# Antibody Fv variants against a Streptomyces MBL fold metallo-hydrolase

The binder, an antibody Fv, covers a helical stretch of an MBL fold metallo-hydrolase from Streptomyces, along with parts of the neighbouring strands. This surface mixes hydrophobic and charged side chains.

Target sequence: MAVRLTLVSGERTGMVSLWESGAASLLFIDTGTEHTWQDDLVLTSEHDLPRILVPLVKLVEAAADGR

Starting design: VH: EVQLVESGGGLVQPGGSLRLSCAASGFTLSSFYMNWVRQAPGKGLEWVGEIFSKIFSYTTHYAESVKGRFTISRDDSKNSLYLQMNSLKTEDTAVYYCARDHLGGPGASEDEYRTAPWGQGTTVTVSS VL: DIVMTQTPLSLSVTPGQPASISCKSSQSLFLSIGTNFLNWVLQKPGQSPQRLIYEASNRASGVPDRFSGSGSGTDFTLKISRVEAEDVGVYYCMQDYYLGTFGQGTKLEIK

Predicted complex (target, then binder):
């Protein structure tokens, strides 16, 4: 079972997919610059989630002026 | 046990370049976001820039006052953070600190996330 | 740039008495995931800075519980319930919501 959080601002999208096992998948897409990256990782505590979400939110929301 | 040690400061003429290093010990740099902060003589603290970890593609952000002139980089295999300073101005004269952010990637312990060490600083003087 | 304004710029406090420092940002530091990007930093005389509070209200490791942070959005407060001699120094608020900026600093002295 997975939960997915999606962040969108302008041409940027950030996504985190989470499984009960602690597995997570992180995706970033900027269609304006055609820059995309993805990474997979294992979360070892519930406190790990803000530690990936906060930077992701900053990347998606900050500098939304990237047109 | 946990330490950040800056080095590479010195006297340089306006227009010159200098490369600062920040060596981390007692923890693994790769899990953390890092900052450079400076303090001009008799003045307050000024944020210089940040670098994210590998899972965020080592993304960097800079203060407007240094953007285009300074470059932050890291070498996680050497547990080290760097600040390349080009086109130096007298206004860049300051003590430069590296600092670990409490936010990092997963894999750091709870105590590591709550510990926010700063280095002792290295002095850069830009003067004719 | 996000401007951070601290008041007062200096405090003189009798040991054992409370102290309070205000920090106001020029725009909200509250992010959509429920986090305020506001930190409090102390620089004791002759020392490197040390972080006291992150995310407005969380004490960093080793920070005594006489220090507390509060506030949200644009208005933040650092309180020291009982000032001790070792608390002397300059206190900065700092935002890391968008780029970083520090307040001007508040110098705390013992009366």
């Amino acid at each position: 079972m997975a939960v997915r959080l999606t962040l969108v601002s302008g041409e940027r999208t950030g996504m985190v997919s989470l499984w009960e096992s602690g597995a997570a998948s992180l995706l970033f897409i900027d269609t304006g610059t055609e820059h995309t990256w993805q990474d997979d990782l294992v979360l070892t505590s519930e406190h790990d989630l803000p530690r990936i979400l906060v930077p992701l939110v900053k990347l998606v929301e900050a500098a939304a002026d990237g047109r | 046990e946990v330490q950040l040690v800056e080095s590479g400061g010195g006297l340089v003429q306006p227009g010159g370049s200098l490369r600062l290093s920040c060596a981390a010990s007692g923890f693994t740099l790769s899990s953390f976001y890092m900052n450079w902060v400076r303090q001009a003589p008799g003045k307050g603290l000024e944020w210089v820039g940040e670098i994210f970890s590998k899972i965020f593609s080592y993304t960097t952000h800079y203060a407007e006052s240094v953007k285009g002139r300074f470059t932050i980089s890291r070498d996680d295999s050497k547990n080290s953070l760097y600040l390349q300073m080009n086109s130096l101005k007298t206004e860049d004269t300051a003590v430069y600190y590296c600092a670990r952010d409490h936010l990092g990637g997963p894999g750091a312990s709870e105590d590591e996330y709550r510990t926010a060490p700063w280095g002792q600083g290295t002095t850069v003087t830009v003067s004719s | 740039d996000i401007v951070m304004t601290q008041t007062p710029l200096s405090l003189s406090v009798t040991p054992g008495q409370p102290a309070s420092i205000s920090c106001k940002s020029s725009q909200s530091l509250f992010l959509s995931i429920g986090t305020n990007f506001l930190n409090w930093v102390l620089q004791k005389p002759g020392q490197s800075p040390q972080r006291l509070i992150y995310e407005a209200s969380n004490r960093a490791s080793g920070v005594p519980d006489r220090f507390s942070g509060s506030g949200s959005g644009t208005d933040f407060t650092l309180k020291i319930s009982r000032v001790e001699a070792e608390d002397v120094g300059v206190y900065y608020c700092m935002q890391d919501y968008y780029l970083g900026t520090f307040g001007q600093g508040t110098k705390l002295e013992i009366k």

All structures and effects described here come from comparing computational predictions, and none is measured. Numbering runs sequentially along each chain. Each mutant is compared with the template, the best design so far, which is initially the starting design.

## Heavy-chain F52->M + S57->D

In CDR-H2, F52 rests against target L59, and S57 against target W37. The pair of substitutions is predicted to be tolerated, and the template stays. M52 reaches target P55 as well as L59, while D57 keeps W37 and hydrogen-bonds to target H35. Heavy-chain L103 loses target V54, which may offset these gains.

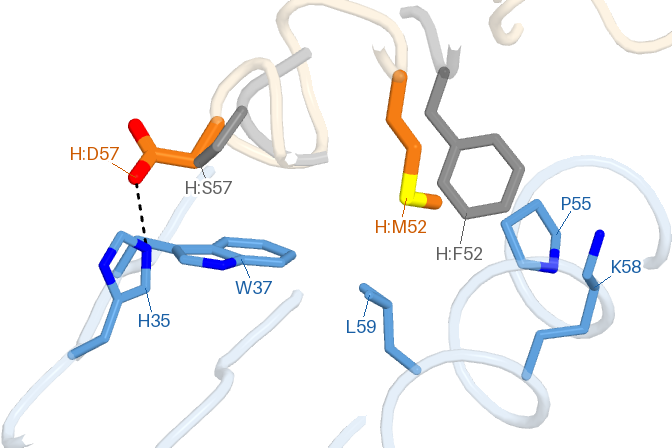
Heavy-chain F52->M + S57->D, with old side chains in gray, new ones in orange, and target H35, W37, P55, K58 and L59 in blue. Throughout, dashed lines are the polar contacts of just the one model drawn; a bond that most other predictions lack is treated as absent in the text.

## Heavy-chain Y113->E

Y113 in CDR-H3 lies against target R51. With glutamate, predicted binding is about the same, so tyrosine remains. E113 forms a salt bridge with R51, and the heavy-chain G107 backbone bonds to target D48. The cost of stripping water from the charges may cancel the benefit of pairing them.

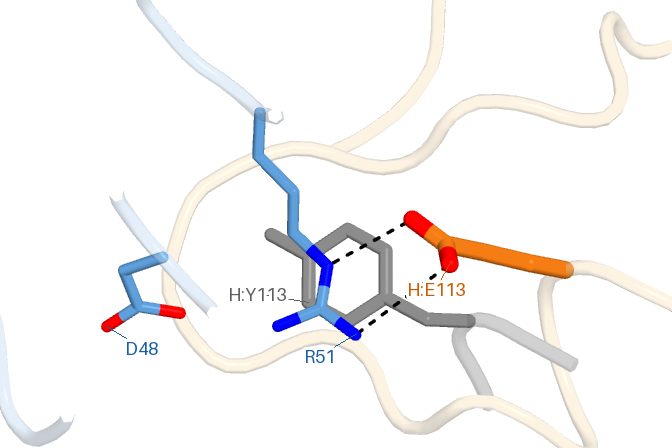
Heavy-chain Y113->E beside target D48 and R51.

## Heavy-chain E110->R

This substitution reverses the charge of a CDR-H3 residue that touches target H47. The mutant is predicted to bind more weakly and is dropped. R110 cannot be placed reliably, although repulsion from nearby target R51 is a plausible cause.

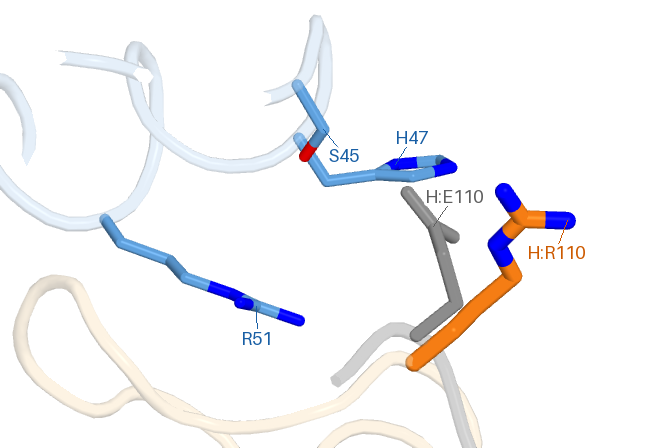
Heavy-chain E110->R with target S45, H47 and R51.

## Heavy-chain F56->L + E110->Y

F56 in CDR-H2 sits between helix and strands, among target L26, W37, I52, P55, L56 and L59, while E110 touches target H47. Replacing both is predicted to be severely damaging, and neither new side chain has a dependable position. Leucine may underfill the hydrophobic pocket, but its effect cannot be separated from that of the tyrosine.

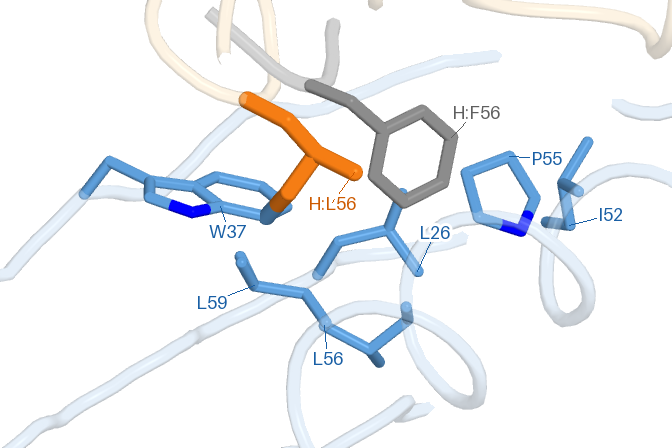
Heavy-chain F56->L among target L26, W37, I52, P55, L56 and L59.

## Heavy-chain P106->S + light-chain F37->Y

P106 in CDR-H3 contacts target L41 and I52, and F37 in CDR-L1 contacts target V54. Predicted binding is weaker, so the template stands. The new geometry is uncertain, but each substitution brings a hydroxyl toward nonpolar surface, where it may lack a partner.

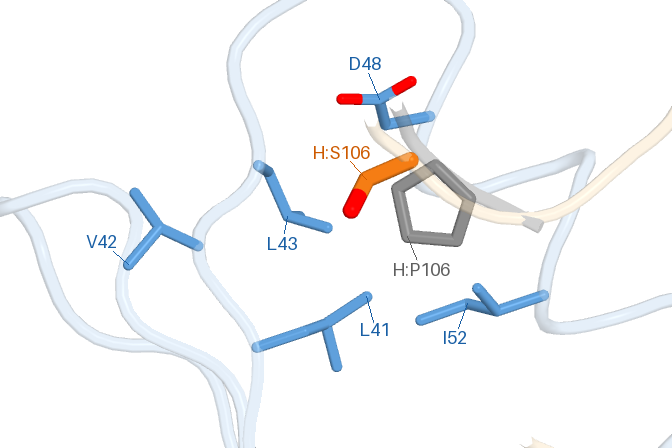
Heavy-chain P106->S near target L41, D48 and I52.

## Heavy-chain L103->I

L103 in CDR-H3 leans on target V54. Its isomer isoleucine is predicted to be damaging and is not kept. No reliable contacts are available to explain this, though branching closer to the backbone might suit the loop poorly.

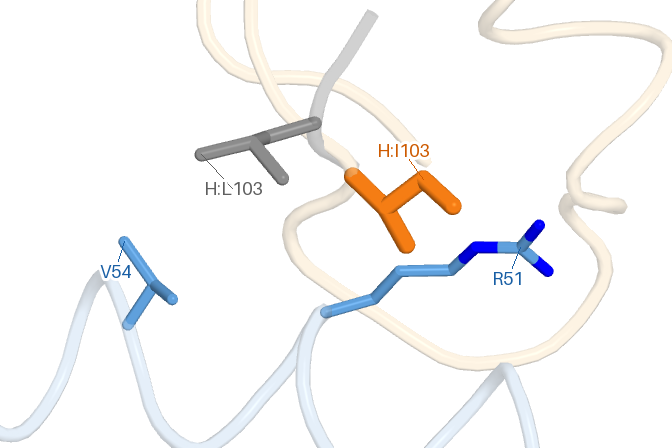
Heavy-chain L103->I, laid onto the template's pose, with target R51 and V54.

## Light-chain T35->D + Y98->M

T35 in CDR-L1 grazes target V54, and Y98 in CDR-L3 meets target A62. The changes are predicted to be tolerated but are not carried forward. D35 makes no lasting contact and M98 shifts to target A63, suggesting some latitude at this edge of the site.

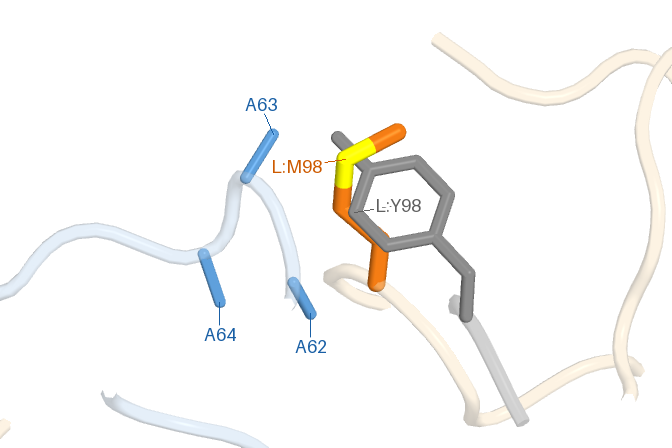
Light-chain Y98->M beside target A62, A63 and A64.

## Heavy-chain Y113->Q

Glutamine replaces the tyrosine that lies against target R51. Predicted binding is essentially unchanged, and the template is retained. Q113 only brushes R51, while the heavy-chain G107 backbone again bonds to target D48. Since tyrosine, glutamate and glutamine fare alike, this position seems undemanding.

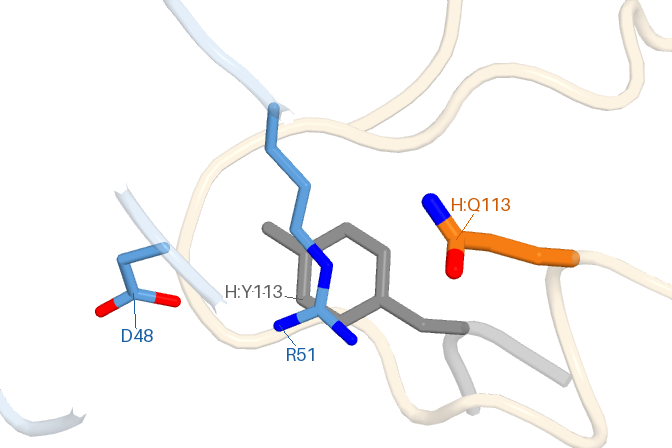
Heavy-chain Y113->Q with target D48 and R51.

## Light-chain I33->L

I33 in CDR-L1 covers L53, V54 and V57 on the target helix. Leucine is predicted to be tolerated, without displacing the template. It keeps L53 and V57 but loses V54, while heavy-chain I55 and G107 gain contacts. Either aliphatic side chain apparently serves this patch.

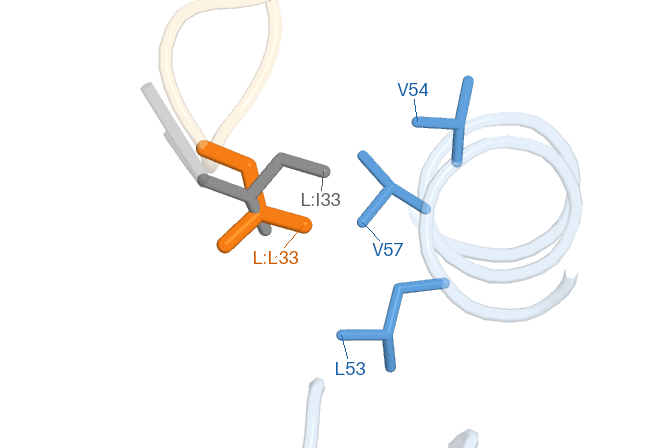
Light-chain I33->L against target L53, V54 and V57.

## Heavy-chain Y33->N + light-chain L99->G

Y33 in CDR-H1 hydrogen-bonds to the backbone of target R51 and touches target P55, whereas L99 in CDR-L3 has no stable target contact. This mutant is predicted to bind more tightly and becomes the template. N33 only skims P55, G99 remains unengaged, and light-chain L31 gains target K58. These contacts hardly explain the improvement; removing bulk at either position may let the loops settle better.

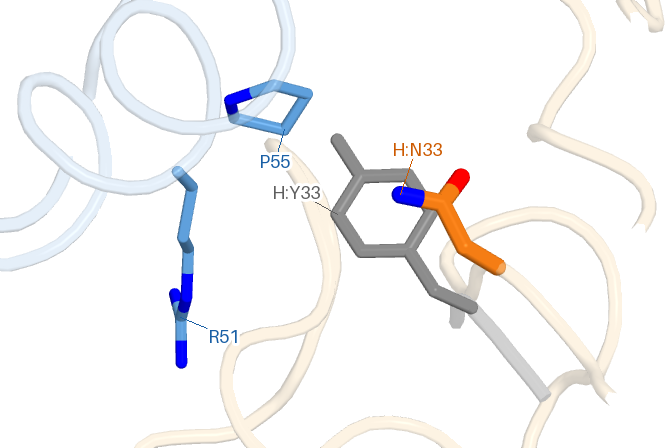
Heavy-chain Y33->N near target R51 and P55.

## Heavy-chain F56->T + light-chain Y98->L

F56 fills the pocket between the target's helix and strands, and Y98 now spans target A62, A63 and A64. Predicted binding is far weaker, and both substitutions are discarded. T56 retains target W37, P55 and L59 but loses L26, I52 and L56, while L98 holds only A63. Lost hydrophobic packing at either site could be responsible.

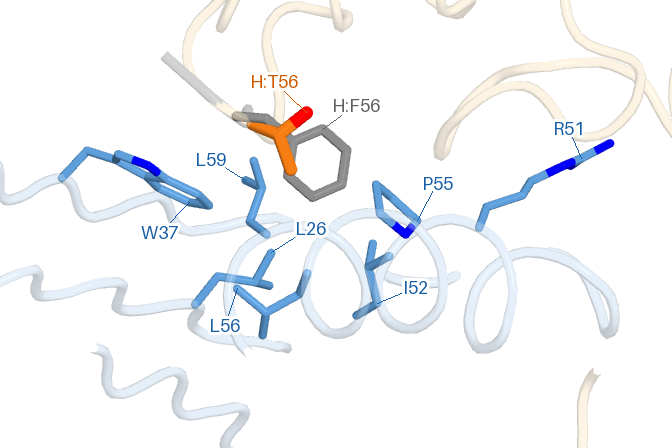
Heavy-chain F56->T among target L26, W37, I52, P55, L56 and L59.

## Heavy-chain P106->I + light-chain F30->L

P106 touches target L41, D48 and I52, while F30 in CDR-L1 has no persistent target contact. The combination is predicted to be advantageous, and both substitutions enter the template. I106 keeps proline's partners and adds target R51, and L30 stays unengaged. The larger hydrophobic side chain at 106 may outweigh contacts lost elsewhere with target P55 and L53, though L30 could contribute indirectly.

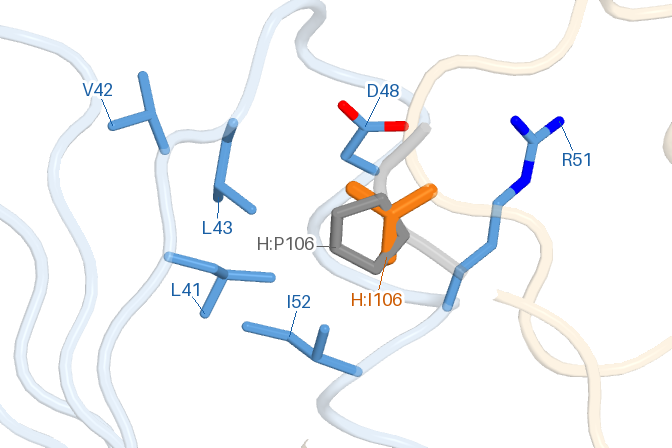
Heavy-chain P106->I with target L41, D48, R51 and I52.

## Light-chain L31->S

L31 in CDR-L1 rests on target V57 and K58. Predicted binding is stronger with serine, which joins the template. S31 touches only V57, but heavy-chain F52 and T59 pick up target P55 and L59, respectively, and light-chain I33 regains target L53. Although contacts with target L41 and A63 are lost, the smaller residue may let the Fv sit closer along the helix.

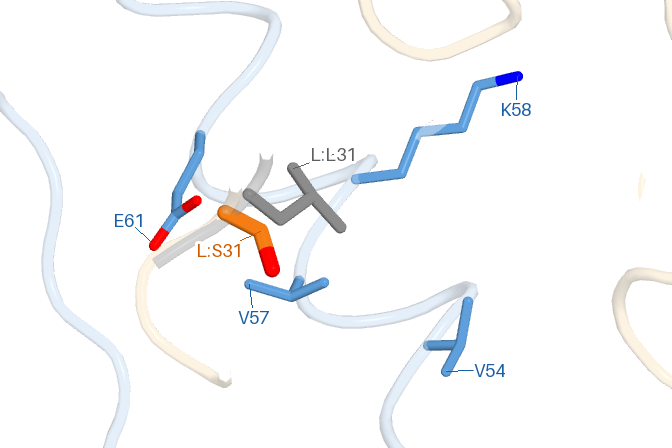
Light-chain L31->S beside target V54, V57, K58 and E61.

## Heavy-chain S57->V + light-chain S32->K

S57 touches target W37, and S32 in CDR-L1 hydrogen-bonds to target E61 through both backbone and side chain. The mutant is predicted to bind more weakly and is set aside. V57 keeps W37. K32 retains the backbone bond and reaches the backbone of target V8, but its side chain no longer bonds to E61. Heavy-chain I106 also loses target R51, as does heavy-chain E110, which forms a salt bridge with it in the template. These losses may outweigh the new bond.

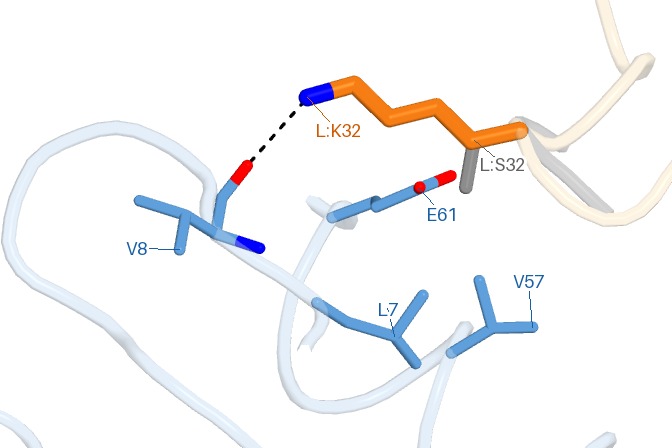
Light-chain S32->K with target L7, V8, V57 and E61.

## Heavy-chain I55->A + light-chain T35->W

I55 in CDR-H2 lightly contacts target strand residues L26, W37, D39 and L41, and T35 now rests on target V54. The pair is predicted to be damaging, leaving the template in place. A55 loses the faint L41 contact, and W35 still meets V54. Such small differences leave the cause unclear, though tryptophan may crowd CDR-L1.

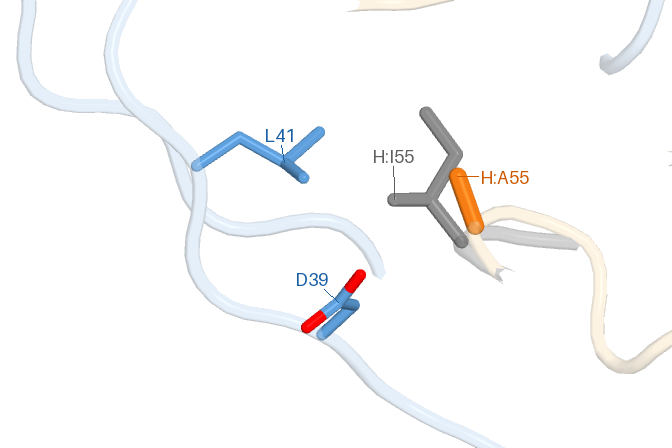
Heavy-chain I55->A near target D39 and L41.

## Heavy-chain F56->L + G107->F

F56 occupies the hydrophobic pocket, and the backbone of G107 in CDR-H3 bonds to target D48. Predicted binding is weaker, so neither change is kept. L56 holds only target W37 and P55, and F107 lies against D48 without the hydrogen bond. Either the emptier pocket or the missing bond could account for the decline.

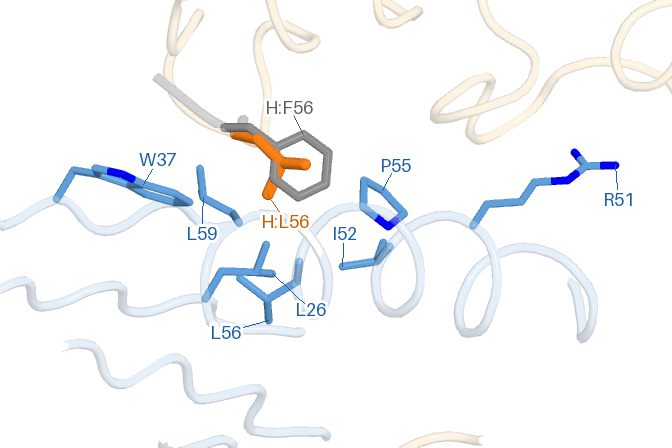
Heavy-chain F56->L with target L26, W37, I52, P55, L56 and L59.

## Heavy-chain F56->L + S109->Y

The same pocket substitution accompanies a change at S109, a CDR-H3 residue that just reaches target R51. This mutant is predicted to bind more weakly and is not adopted. Y109 remains marginal, while L56 loses target L26, I52 and L56, making poorer pocket filling the likelier cause.

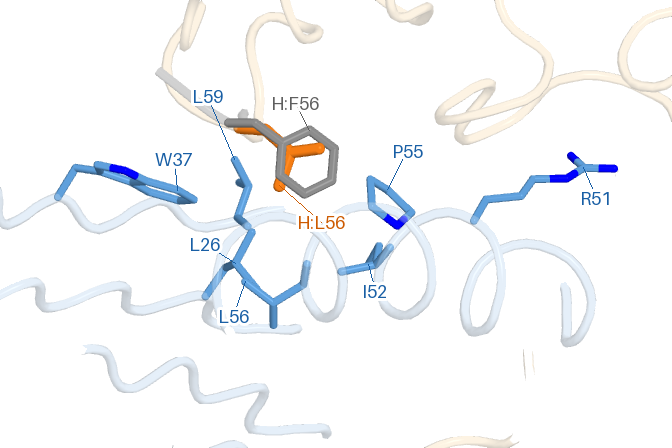
Heavy-chain F56->L surrounded by target L26, W37, I52, P55, L56 and L59.

## Heavy-chain Y33->N + P106->I with light-chain F30->L + L31->S + L99->G

The best design of the series carries these substitutions. It has a confidently modelled interface and is predicted to bind far more tightly than the starting design.

Final design: VH: EVQLVESGGGLVQPGGSLRLSCAASGFTLSSFNMNWVRQAPGKGLEWVGEIFSKIFSYTTHYAESVKGRFTISRDDSKNSLYLQMNSLKTEDTAVYYCARDHLGGIGASEDEYRTAPWGQGTTVTVSS VL: DIVMTQTPLSLSVTPGQPASISCKSSQSLLSSIGTNFLNWVLQKPGQSPQRLIYEASNRASGVPDRFSGSGSGTDFTLKISRVEAEDVGVYYCMQDYYGGTFGQGTKLEIK

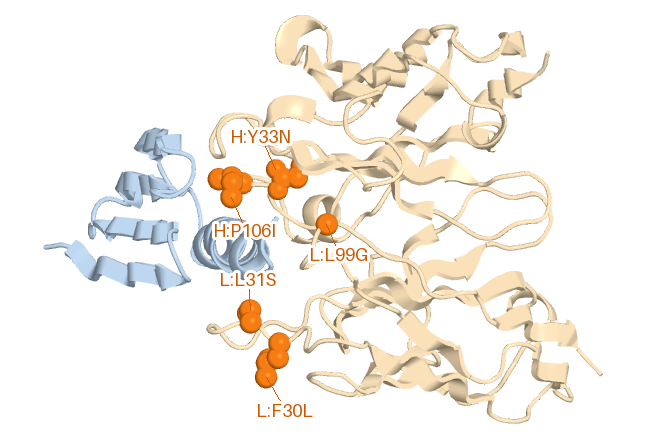
The final complex, with the target in pale blue, the binder in pale orange, and side chains that differ from the start as orange spheres.

## What the predictions favor

The predictions favor a large aromatic side chain at heavy-chain 56, where phenylalanine fills the pocket between the target's helix and strands. Every mutant with a smaller residue there fares worse, although each carries another substitution. Hydrophobic residues extend the coverage: heavy-chain F52 on target P55 and L59, heavy-chain I106 on target I52, and heavy-chain L103 with light-chain I33 and F37 around target V54.

The target's charges are best met by matching partners. Heavy-chain E110 and E50 pair with target R51 and K58, respectively, light-chain S32 and Y97 bond to target E61, and the CDR-H3 backbone bonds to target D48 and R51.

A small residue is favored at light-chain 31, as is the joint reduction in size at heavy-chain 33 and light-chain 99. Heavy-chain 113 and light-chain 33 allow some variation. The predictions argue against a positive charge at heavy-chain 110 and isoleucine at heavy-chain 103. Less directly, paired substitutions warn against shrinking heavy-chain F56, making heavy-chain 106 polar, or giving up the hydrogen bonds of heavy-chain G107 and light-chain S32 for extra bulk.